# Designing an antibody Fv against a Stenotrophomonas DUF3617 domain-containing protein

Target, whose residues carry no prefix: MMKTKVIAVMAAMLLLGTVQARPNAEWNLKGASRTEGKVVLTLVSKEPELTTANRQAAEQTATRQCATWGLATAELNGEIERVCDGRSRFGKCKRWQFTMPLQCNASAP

Starting antibody, with heavy (H:) and light (L:) chains each numbered sequentially: VH: EVQLLESGGGVVQPGGSLRLSCAASGFKFDYYSMNWVRQAPGRGLEWVSAISFSGALTYYADSVKGRFTISRDNSKNTLYLQMNSLRAEDTAVYYCAKQGSGYYSRRNTGALDYWGQGTLVTVSS VL: DIVMTQSPLSLPVTPGEPASISCRSSQSLLFSDGNNYLDWYLQKPGQSPQLLIYLASNRASGVPDRFSGSGSGTDFTLKISRVEAEDVGVYYCMQTLQYPRTFGQGTRLEIK

Backbone model:
Amino acid sequence: MMKTKVIAVMAAMLLLGTVQARPNAEWNLKGASRTEGKVVLTLVSKEPELTTANRQAAEQTATRQCATWGLATAELNGEIERVCDGRSRFGKCKRWQFTMPLQCNASAP
Amino acid sequence: EVQLLESGGGVVQPGGSLRLSCAASGFKFDYYSMNWVRQAPGRGLEWVSAISFSGALTYYADSVKGRFTISRDNSKNTLYLQMNSLRAEDTAVYYCAKQGSGYYSRRNTGALDYWGQGTLVTVSS
Amino acid sequence: DIVMTQSPLSLPVTPGEPASISCRSSQSLLFSDGNNYLDWYLQKPGQSPQLLIYLASNRASGVPDRFSGSGSGTDFTLKISRVEAEDVGVYYCMQTLQYPRTFGQGTRLEIK
């Protein structure tokens, strides 16, 4: 029932020509430490590479989290990891999970 | 080996414009915030501007706000400083500087761990 | 803006003797993580600045152990246990707690 609704919506969007690239997928907060000023974000994408917009969205998302702690902006604090999150029946990866570790800067005035 | 090479300095009249470039190599450029620091002849260091690793966040000293624009092209490993409405007091050597690792690594946060050799900007009437 | 004040501004030293440079900030640089966001840089004659100390007391890679940083809050010190001829130059402190980043005026270390 639910799956059929989703398929129909996707098909209708394709027919209306509204399947243009949607805004970047939302980054999910995977981990947070106020004491250490750390934020870990994840994103699942059908694309094998992050775009500039994806990276900027992650930085902004982490920076908003930093701000709730009275901290300043976030910066990347390690490697961006990519792992396969879903495969086709032929074993080809069709979905990737990205994990981005970020560190809050010290407080802004 | 980390290398930062500034270019684009020169002589310009007041009110003129220049664009500085900093070519980076030897590290993952898009992992680090980048900074511009300047030094007027015979004077001390003055922080000018910073840009976050993705380019989404920018910061400026009050003396250059509205006139200077920091940017980066991560596909070219290059940092830029567009300087408009130049004044005599902008005369300085301009350094490109790499910001170090974040707090999690316990190395440094905000520290400028590598510097270029600088490029001279002279604003003279 | 956080104002950084160095003293002395000029420091003549006999080789082999210790040196001490003070840096004072207009606001505390101590963050809730227990770190003081204060760096020390050296600019040797004719060269670009180089990082010596970060987070008040940590030596940067390749910096000799005769350099040490200490202090907390608003009051910081760079010490050189035995000055060598290669230590000549201008020493700057810089706060990294907030934007804009701000430097001290510099301390010129020179050989008597």

Every structure and change in binding described here is a computational prediction, unconfirmed by measurement.

## CDR-H1, CDR-L1 and their neighbours

Problem: Trial 1 makes H:Tyr31Phe/H:Gly102Phe/L:Asp33Tyr. H:Tyr31 rests against Leu76 and Glu79 and hydrogen-bonds to the latter, while H:Gly102 grazes Asn77 and L:Asp33 grazes Thr35. What verdict would you give these edits?

Solution: Unfavourable; predicted binding goes down, so the starting antibody remains the working design. The variant cannot be placed reliably on the target, which leaves no contacts to explain the loss or single out an edit.

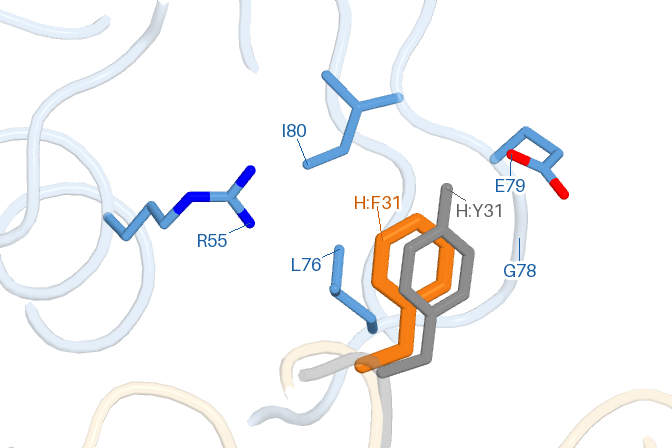
H:Tyr31Phe is shown near Leu76, Glu79 and Ile80, with the old side chain gray, the new one orange and target residues blue. Here and below, any dashes link polar atoms that lie close in one sampled model; the text counts only contacts that most of the models share.

Problem: Trial 2 makes L:Ser32Thr, at a serine with no lasting target contact. Should this variant be considered a downgrade from the working design?

Solution: No, it is predicted to be essentially a lateral move, and it is not kept. Threonine also fails to engage the target, so its extra methyl group probably has little to act on.

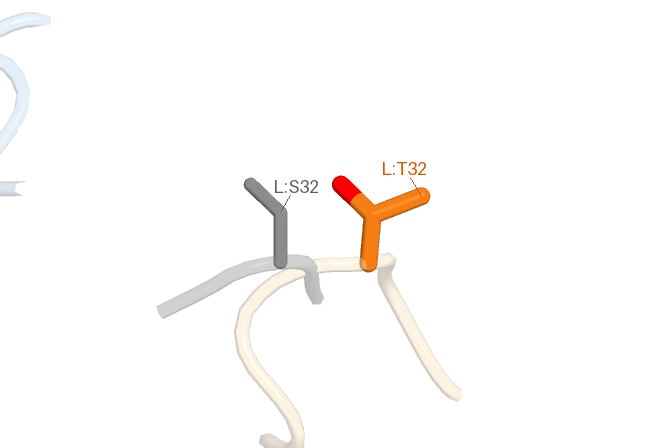
L:Ser32Thr is shown with no target residue close enough to draw.

Problem: Trial 3 makes H:Ser33Lys/H:Tyr59Val/H:Tyr103Ser. H:Ser33 hydrogen-bonds to Glu75, H:Tyr59 lies against Thr73 and hydrogen-bonds to it, and H:Tyr103 has no regular target partner. Do these edits raise, lower or preserve binding?

Solution: They roughly preserve predicted binding, and the working design stands. H:Lys33 hydrogen-bonds to Thr73, while H:Val59 and H:Ser103 make no stable contact. H:Gln99 loses its bond to Glu75, and L:Leu97 leaves Ala106. Either the new bond compensates, or the lost contacts contribute little.

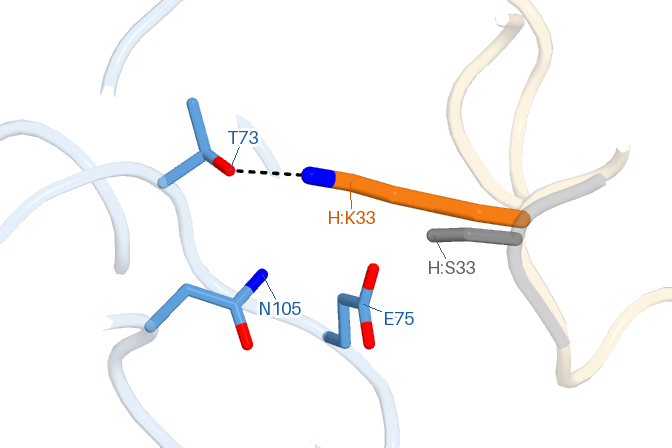
H:Ser33Lys is shown with Thr73, Glu75 and Asn105.

Problem: Trial 4 makes H:Tyr31Phe alone, removing the hydroxyl from the tyrosine that touches Leu76 and hydrogen-bonds to Glu79. How is the thermodynamic favourability of binding affected?

Solution: It is computed to be about unchanged, and tyrosine stays. Phenylalanine loses the hydrogen bond but nestles against Leu76, Gly78, Glu79 and Ile80, suggesting that the ring matters more than the hydroxyl.

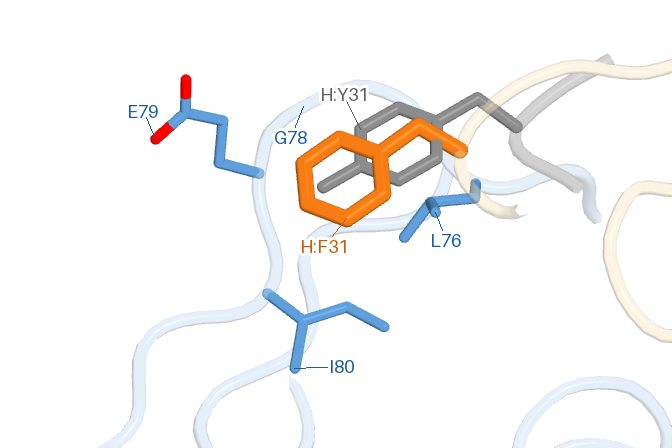
H:Tyr31Phe is shown with Leu76, Gly78, Glu79 and Ile80.

## CDR-H2, the target helix and CDR-H3

Problem: Trial 5 makes H:Ala56Leu/H:Gly102Leu/H:Gly110Asn. H:Ala56 touches Gln56 on the target helix, H:Gly102 grazes Asn77, and H:Gly110 has no lasting contact. What is your verdict for binding?

Solution: Favourable; predicted binding goes up, and all three edits enter the working design. H:Leu56 reaches along the helix to Gln56, Glu59 and Gln60, whereas H:Leu102 finds no stable partner and H:Asn110 only brushes Asn105. Leucine may help by covering the methylene groups of the helix's polar side chains, though this trial cannot apportion credit.

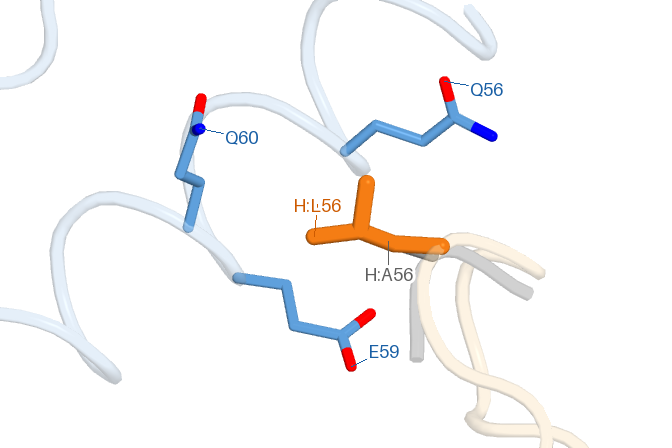
H:Ala56Leu is shown with Gln56, Glu59 and Gln60.

Problem: Trial 6 makes H:Ser54Ala/H:Arg106Lys/L:Tyr99Glu. H:Ser54 sits against Arg55 and Gln56, hydrogen-bonding to Gln56 through its backbone and to Glu59 through its hydroxyl. The backbone of H:Arg106 bonds to Asn77, and L:Tyr99 leans on Pro109. Is this variant a downgrade?

Solution: Yes, a predicted downgrade, and it is dropped. H:Ala54 still meets the helix, with backbone bonds to Gln56 and Glu59, but H:Lys106 and L:Glu99 disengage, and H:Tyr59 loses its bond to Thr73. Removing the serine hydroxyl or the ring against proline could each be costly; the trial does not separate the edits.

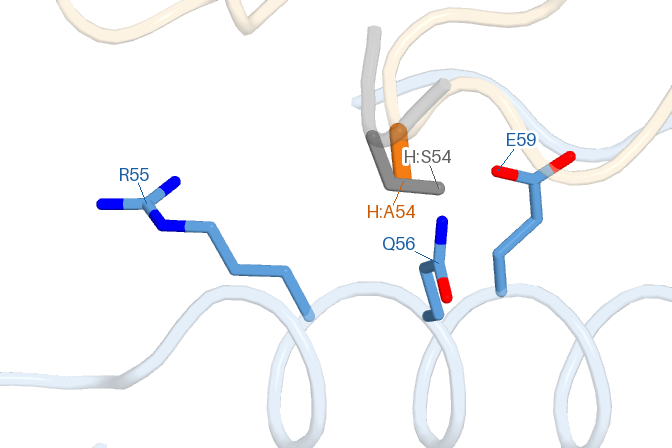
H:Ser54Ala is shown with Arg55, Gln56 and Glu59.

Problem: Trial 7 makes H:Leu56Asn/H:Leu57Gln/H:Arg107Thr. H:Leu56 covers Gln56, Glu59 and Gln60, H:Leu57 contacts Glu59 and Thr73, and H:Arg107 skims Asn77. Is binding raised, lowered or preserved?

Solution: Predicted binding is lowered sharply, and the edits are discarded. H:Asn56 reaches only Gln56, while H:Gln57 and H:Thr107 keep their predecessors' partners. H:Asn108 gains contact with Asn77, but H:Ser54 loses its backbone bond to Gln56. Reduced nonpolar coverage of the helix is a plausible cause, although no edit is isolated.

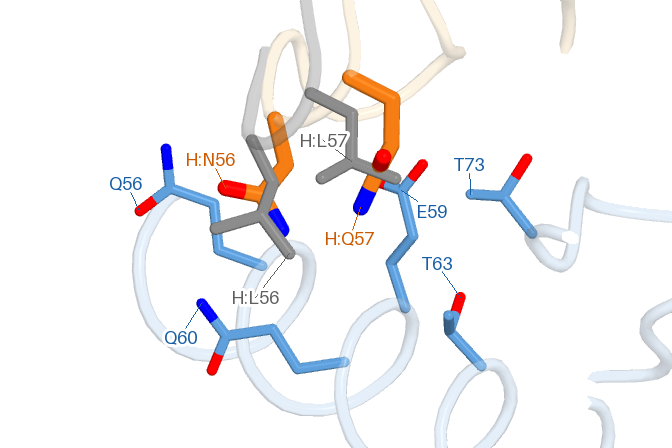
H:Leu56Asn/H:Leu57Gln is shown with Gln56, Glu59, Gln60 and Thr73.

Problem: Trial 8 makes H:Lys28Asn/H:Arg107Gln. H:Lys28, in CDR-H1, forms a salt bridge with Glu79, and H:Arg107 skims Asn77. What happens to the favourability of binding?

Solution: It is predicted to fall steeply, so the working design stands. No dependable bound structure emerges. Both edits remove positive charge facing an acidic surface, and the salt bridge is a natural suspect, but neither edit is tested alone.

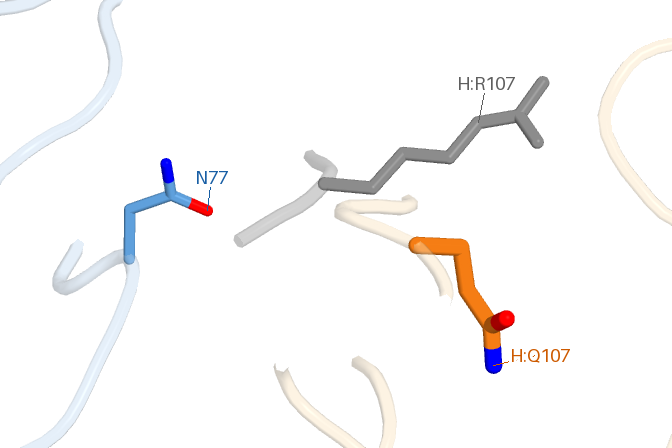
H:Arg107Gln is shown near Asn77, with the variant overlaid on the earlier design's pose.

## CDR-L1 and the heavy-chain contacts

Problem: Trial 9 makes L:Ser32Thr/L:Asp33Tyr. In the working design, L:Ser32 just reaches Leu71 and L:Asp33 has no persistent contact. How would you judge this pair?

Solution: Favourable; modelled binding goes up, and both edits are kept. L:Thr32 makes no stable contact, but L:Tyr33 lies over Thr35 and Glu36 and hydrogen-bonds to the backbone of Arg34 and Gly37. Since L:Ser32Thr alone is neutral in trial 2, tyrosine's longer reach probably supplies the gain. Together with trial 4, this points to H:Gly102Phe, or the combination of edits, as the trouble in trial 1.

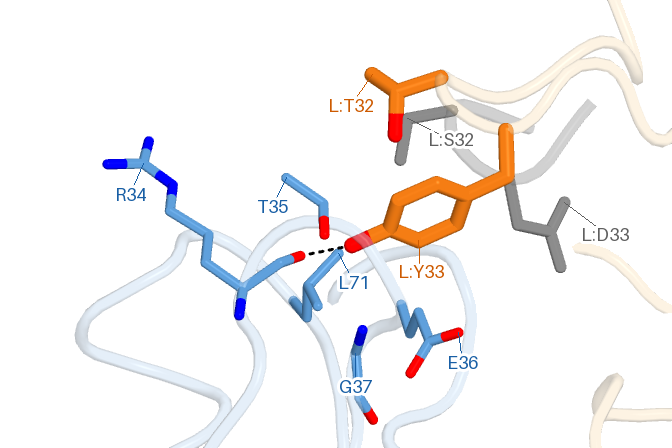
L:Ser32Thr/L:Asp33Tyr is shown with Arg34, Thr35, Glu36, Gly37 and Leu71.

Problem: Trial 10 makes H:Asp30Glu, lengthening a side chain that forms a salt bridge with Arg55. Would you call this a downgrade?

Solution: No, the prediction is a sideways move, and aspartate stays. H:Glu30 only brushes Arg55 and Leu76. The bridge disappears at no evident cost, perhaps because water competes well for these charges.

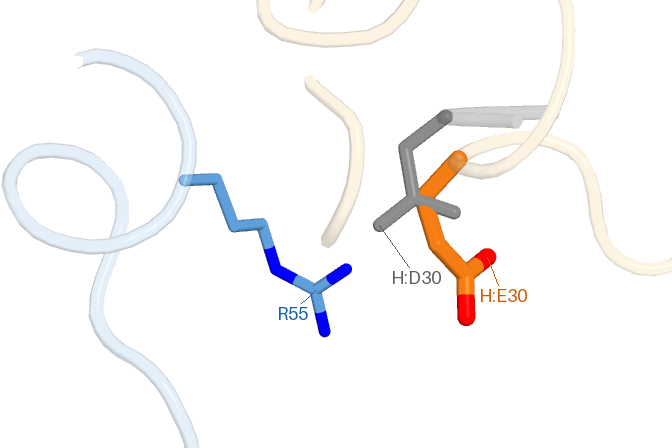
H:Asp30Glu is shown with Arg55.

Problem: Trial 11 makes H:Leu56Ser, replacing the leucine that spans Gln56, Glu59 and Gln60. Does this raise, lower or preserve binding?

Solution: It greatly lowers predicted binding, and leucine stays. The variant's placement is too uncertain to give contacts, but the edit stands alone, so this position clearly matters. Serine is probably too short and polar to cover the helix, a reading consistent with alanine and asparagine in trials 5 and 7.

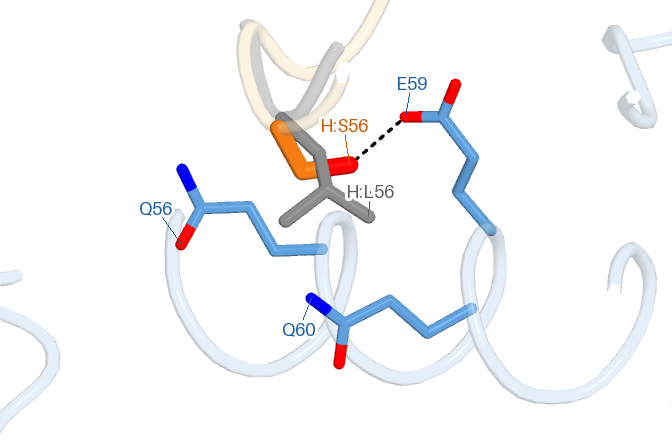
H:Leu56Ser is shown with Gln56, Glu59 and Gln60.

Problem: Trial 12 makes H:Tyr31Asp/H:Phe53Trp. H:Tyr31 now contacts Leu76, Glu79 and Ile80, hydrogen-bonding to Glu79 and the Ile80 backbone. H:Phe53 sits among Glu59, Glu75, Leu76 and Leu102. How does the favourability of binding respond?

Solution: It is computed to drop a long way, and neither edit is kept. With no trustworthy bound structure, the reasons are conjecture: aspartate removes a ring and brings negative charge near Glu79, while tryptophan may overfill the space that phenylalanine occupies.

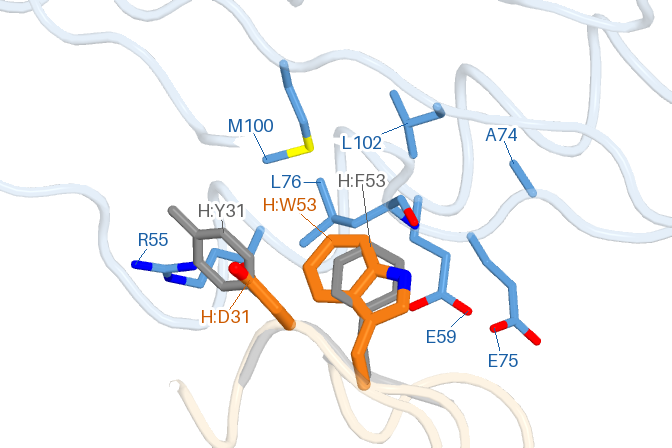
H:Tyr31Asp/H:Phe53Trp is overlaid on the earlier design's pose, near Glu59, Glu75, Leu76 and Leu102.

## CDR-L1 and the target's C-terminal stretch

Problem: Trial 13 makes L:Phe31Ala, removing a ring that rests on Leu71 and Ala106. What verdict would you give it?

Solution: Favourable; predicted binding rises, and alanine joins the working design. L:Ala31 only grazes Ala106 and Ser107, but L:Thr32 now settles against Leu71 and forms a backbone-to-backbone hydrogen bond with Ser107. Removing bulk seems to let the neighbouring residue approach the target.

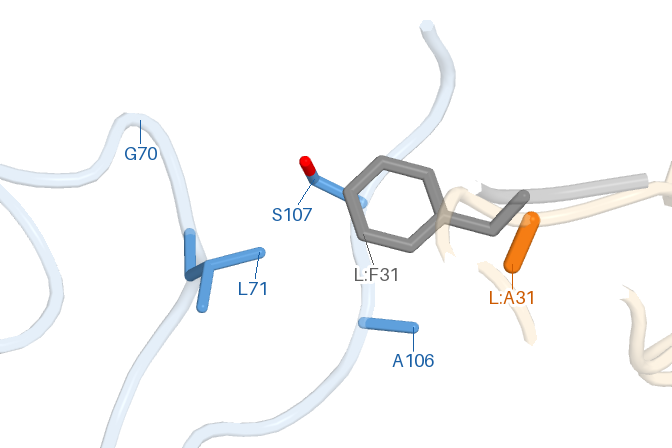
L:Phe31Ala is shown with Gly70, Leu71, Ala106 and Ser107.

Problem: Trial 14 makes L:Leu30Phe, at a leucine in marginal contact with Pro109. Should this count as a downgrade?

Solution: No, it is a predicted upgrade, and it is kept. L:Phe30 is just as marginal against Pro109, so its own contacts do not explain the gain. L:Tyr33 trades its bonds to the Arg34 and Gly37 backbone for bonds to Gln103 and the Cys104 backbone. L:Thr32 gains contact with Ala106 and loses its backbone-to-backbone bond with Ser107. The ring may act indirectly, by reshaping the loop.

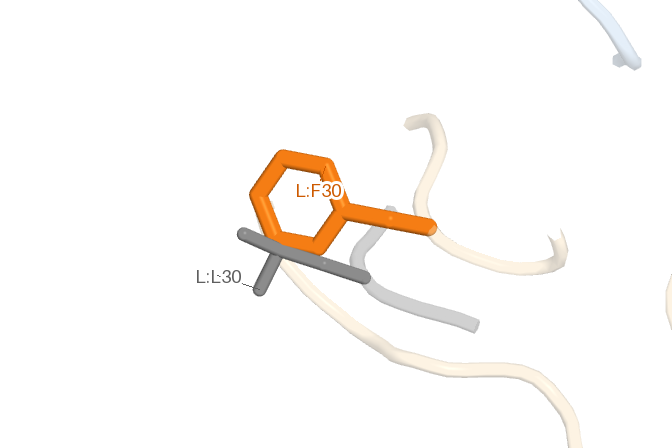
L:Leu30Phe is shown with no target residue near enough to draw.

## The whole interface

The best design carries H:Ala56Leu/H:Gly102Leu/H:Gly110Asn and L:Leu30Phe/L:Phe31Ala/L:Ser32Thr/L:Asp33Tyr. It is predicted to bind far better than the starting antibody, through a confidently modelled interface.

Its sequence: VH: EVQLLESGGGVVQPGGSLRLSCAASGFKFDYYSMNWVRQAPGRGLEWVSAISFSGLLTYYADSVKGRFTISRDNSKNTLYLQMNSLRAEDTAVYYCAKQGSLYYSRRNTNALDYWGQGTLVTVSS VL: DIVMTQSPLSLPVTPGEPASISCRSSQSLFATYGNNYLDWYLQKPGQSPQLLIYLASNRASGVPDRFSGSGSGTDFTLKISRVEAEDVGVYYCMQTLQYPRTFGQGTRLEIK

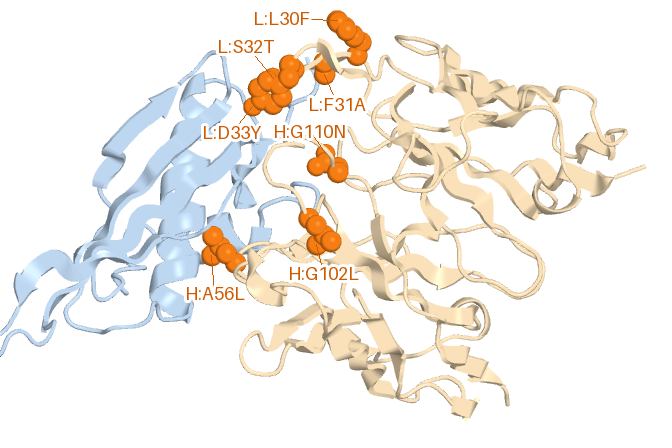
The whole complex is shown with the target pale blue, the antibody pale orange and the side chains that differ from the start as orange spheres.

Against the target helix, the predictions favour a sizeable nonpolar side chain, H:Leu56, and strongly disfavour a small polar one there. Beside it, they support keeping the hydrophobic H:Phe53 and H:Leu57 and the hydroxyl of H:Ser54, although these are changed only in combination. Near Glu79, they favour an aromatic ring at H:31, either tyrosine or phenylalanine, and probably the positive charge of H:Lys28. The salt bridge from H:Asp30 appears less important.

In CDR-L1, the predictions favour phenylalanine at L:30, a small residue at L:31 beside L:Thr32, and a tyrosine at L:33 that can both pack and hydrogen-bond. They argue against a bulky ring at L:31 and, more tentatively, against an acid at H:31, larger aromatic side chains at H:53 or H:102, and stripping positive charge from the heavy-chain loops facing Asn77 and Glu79.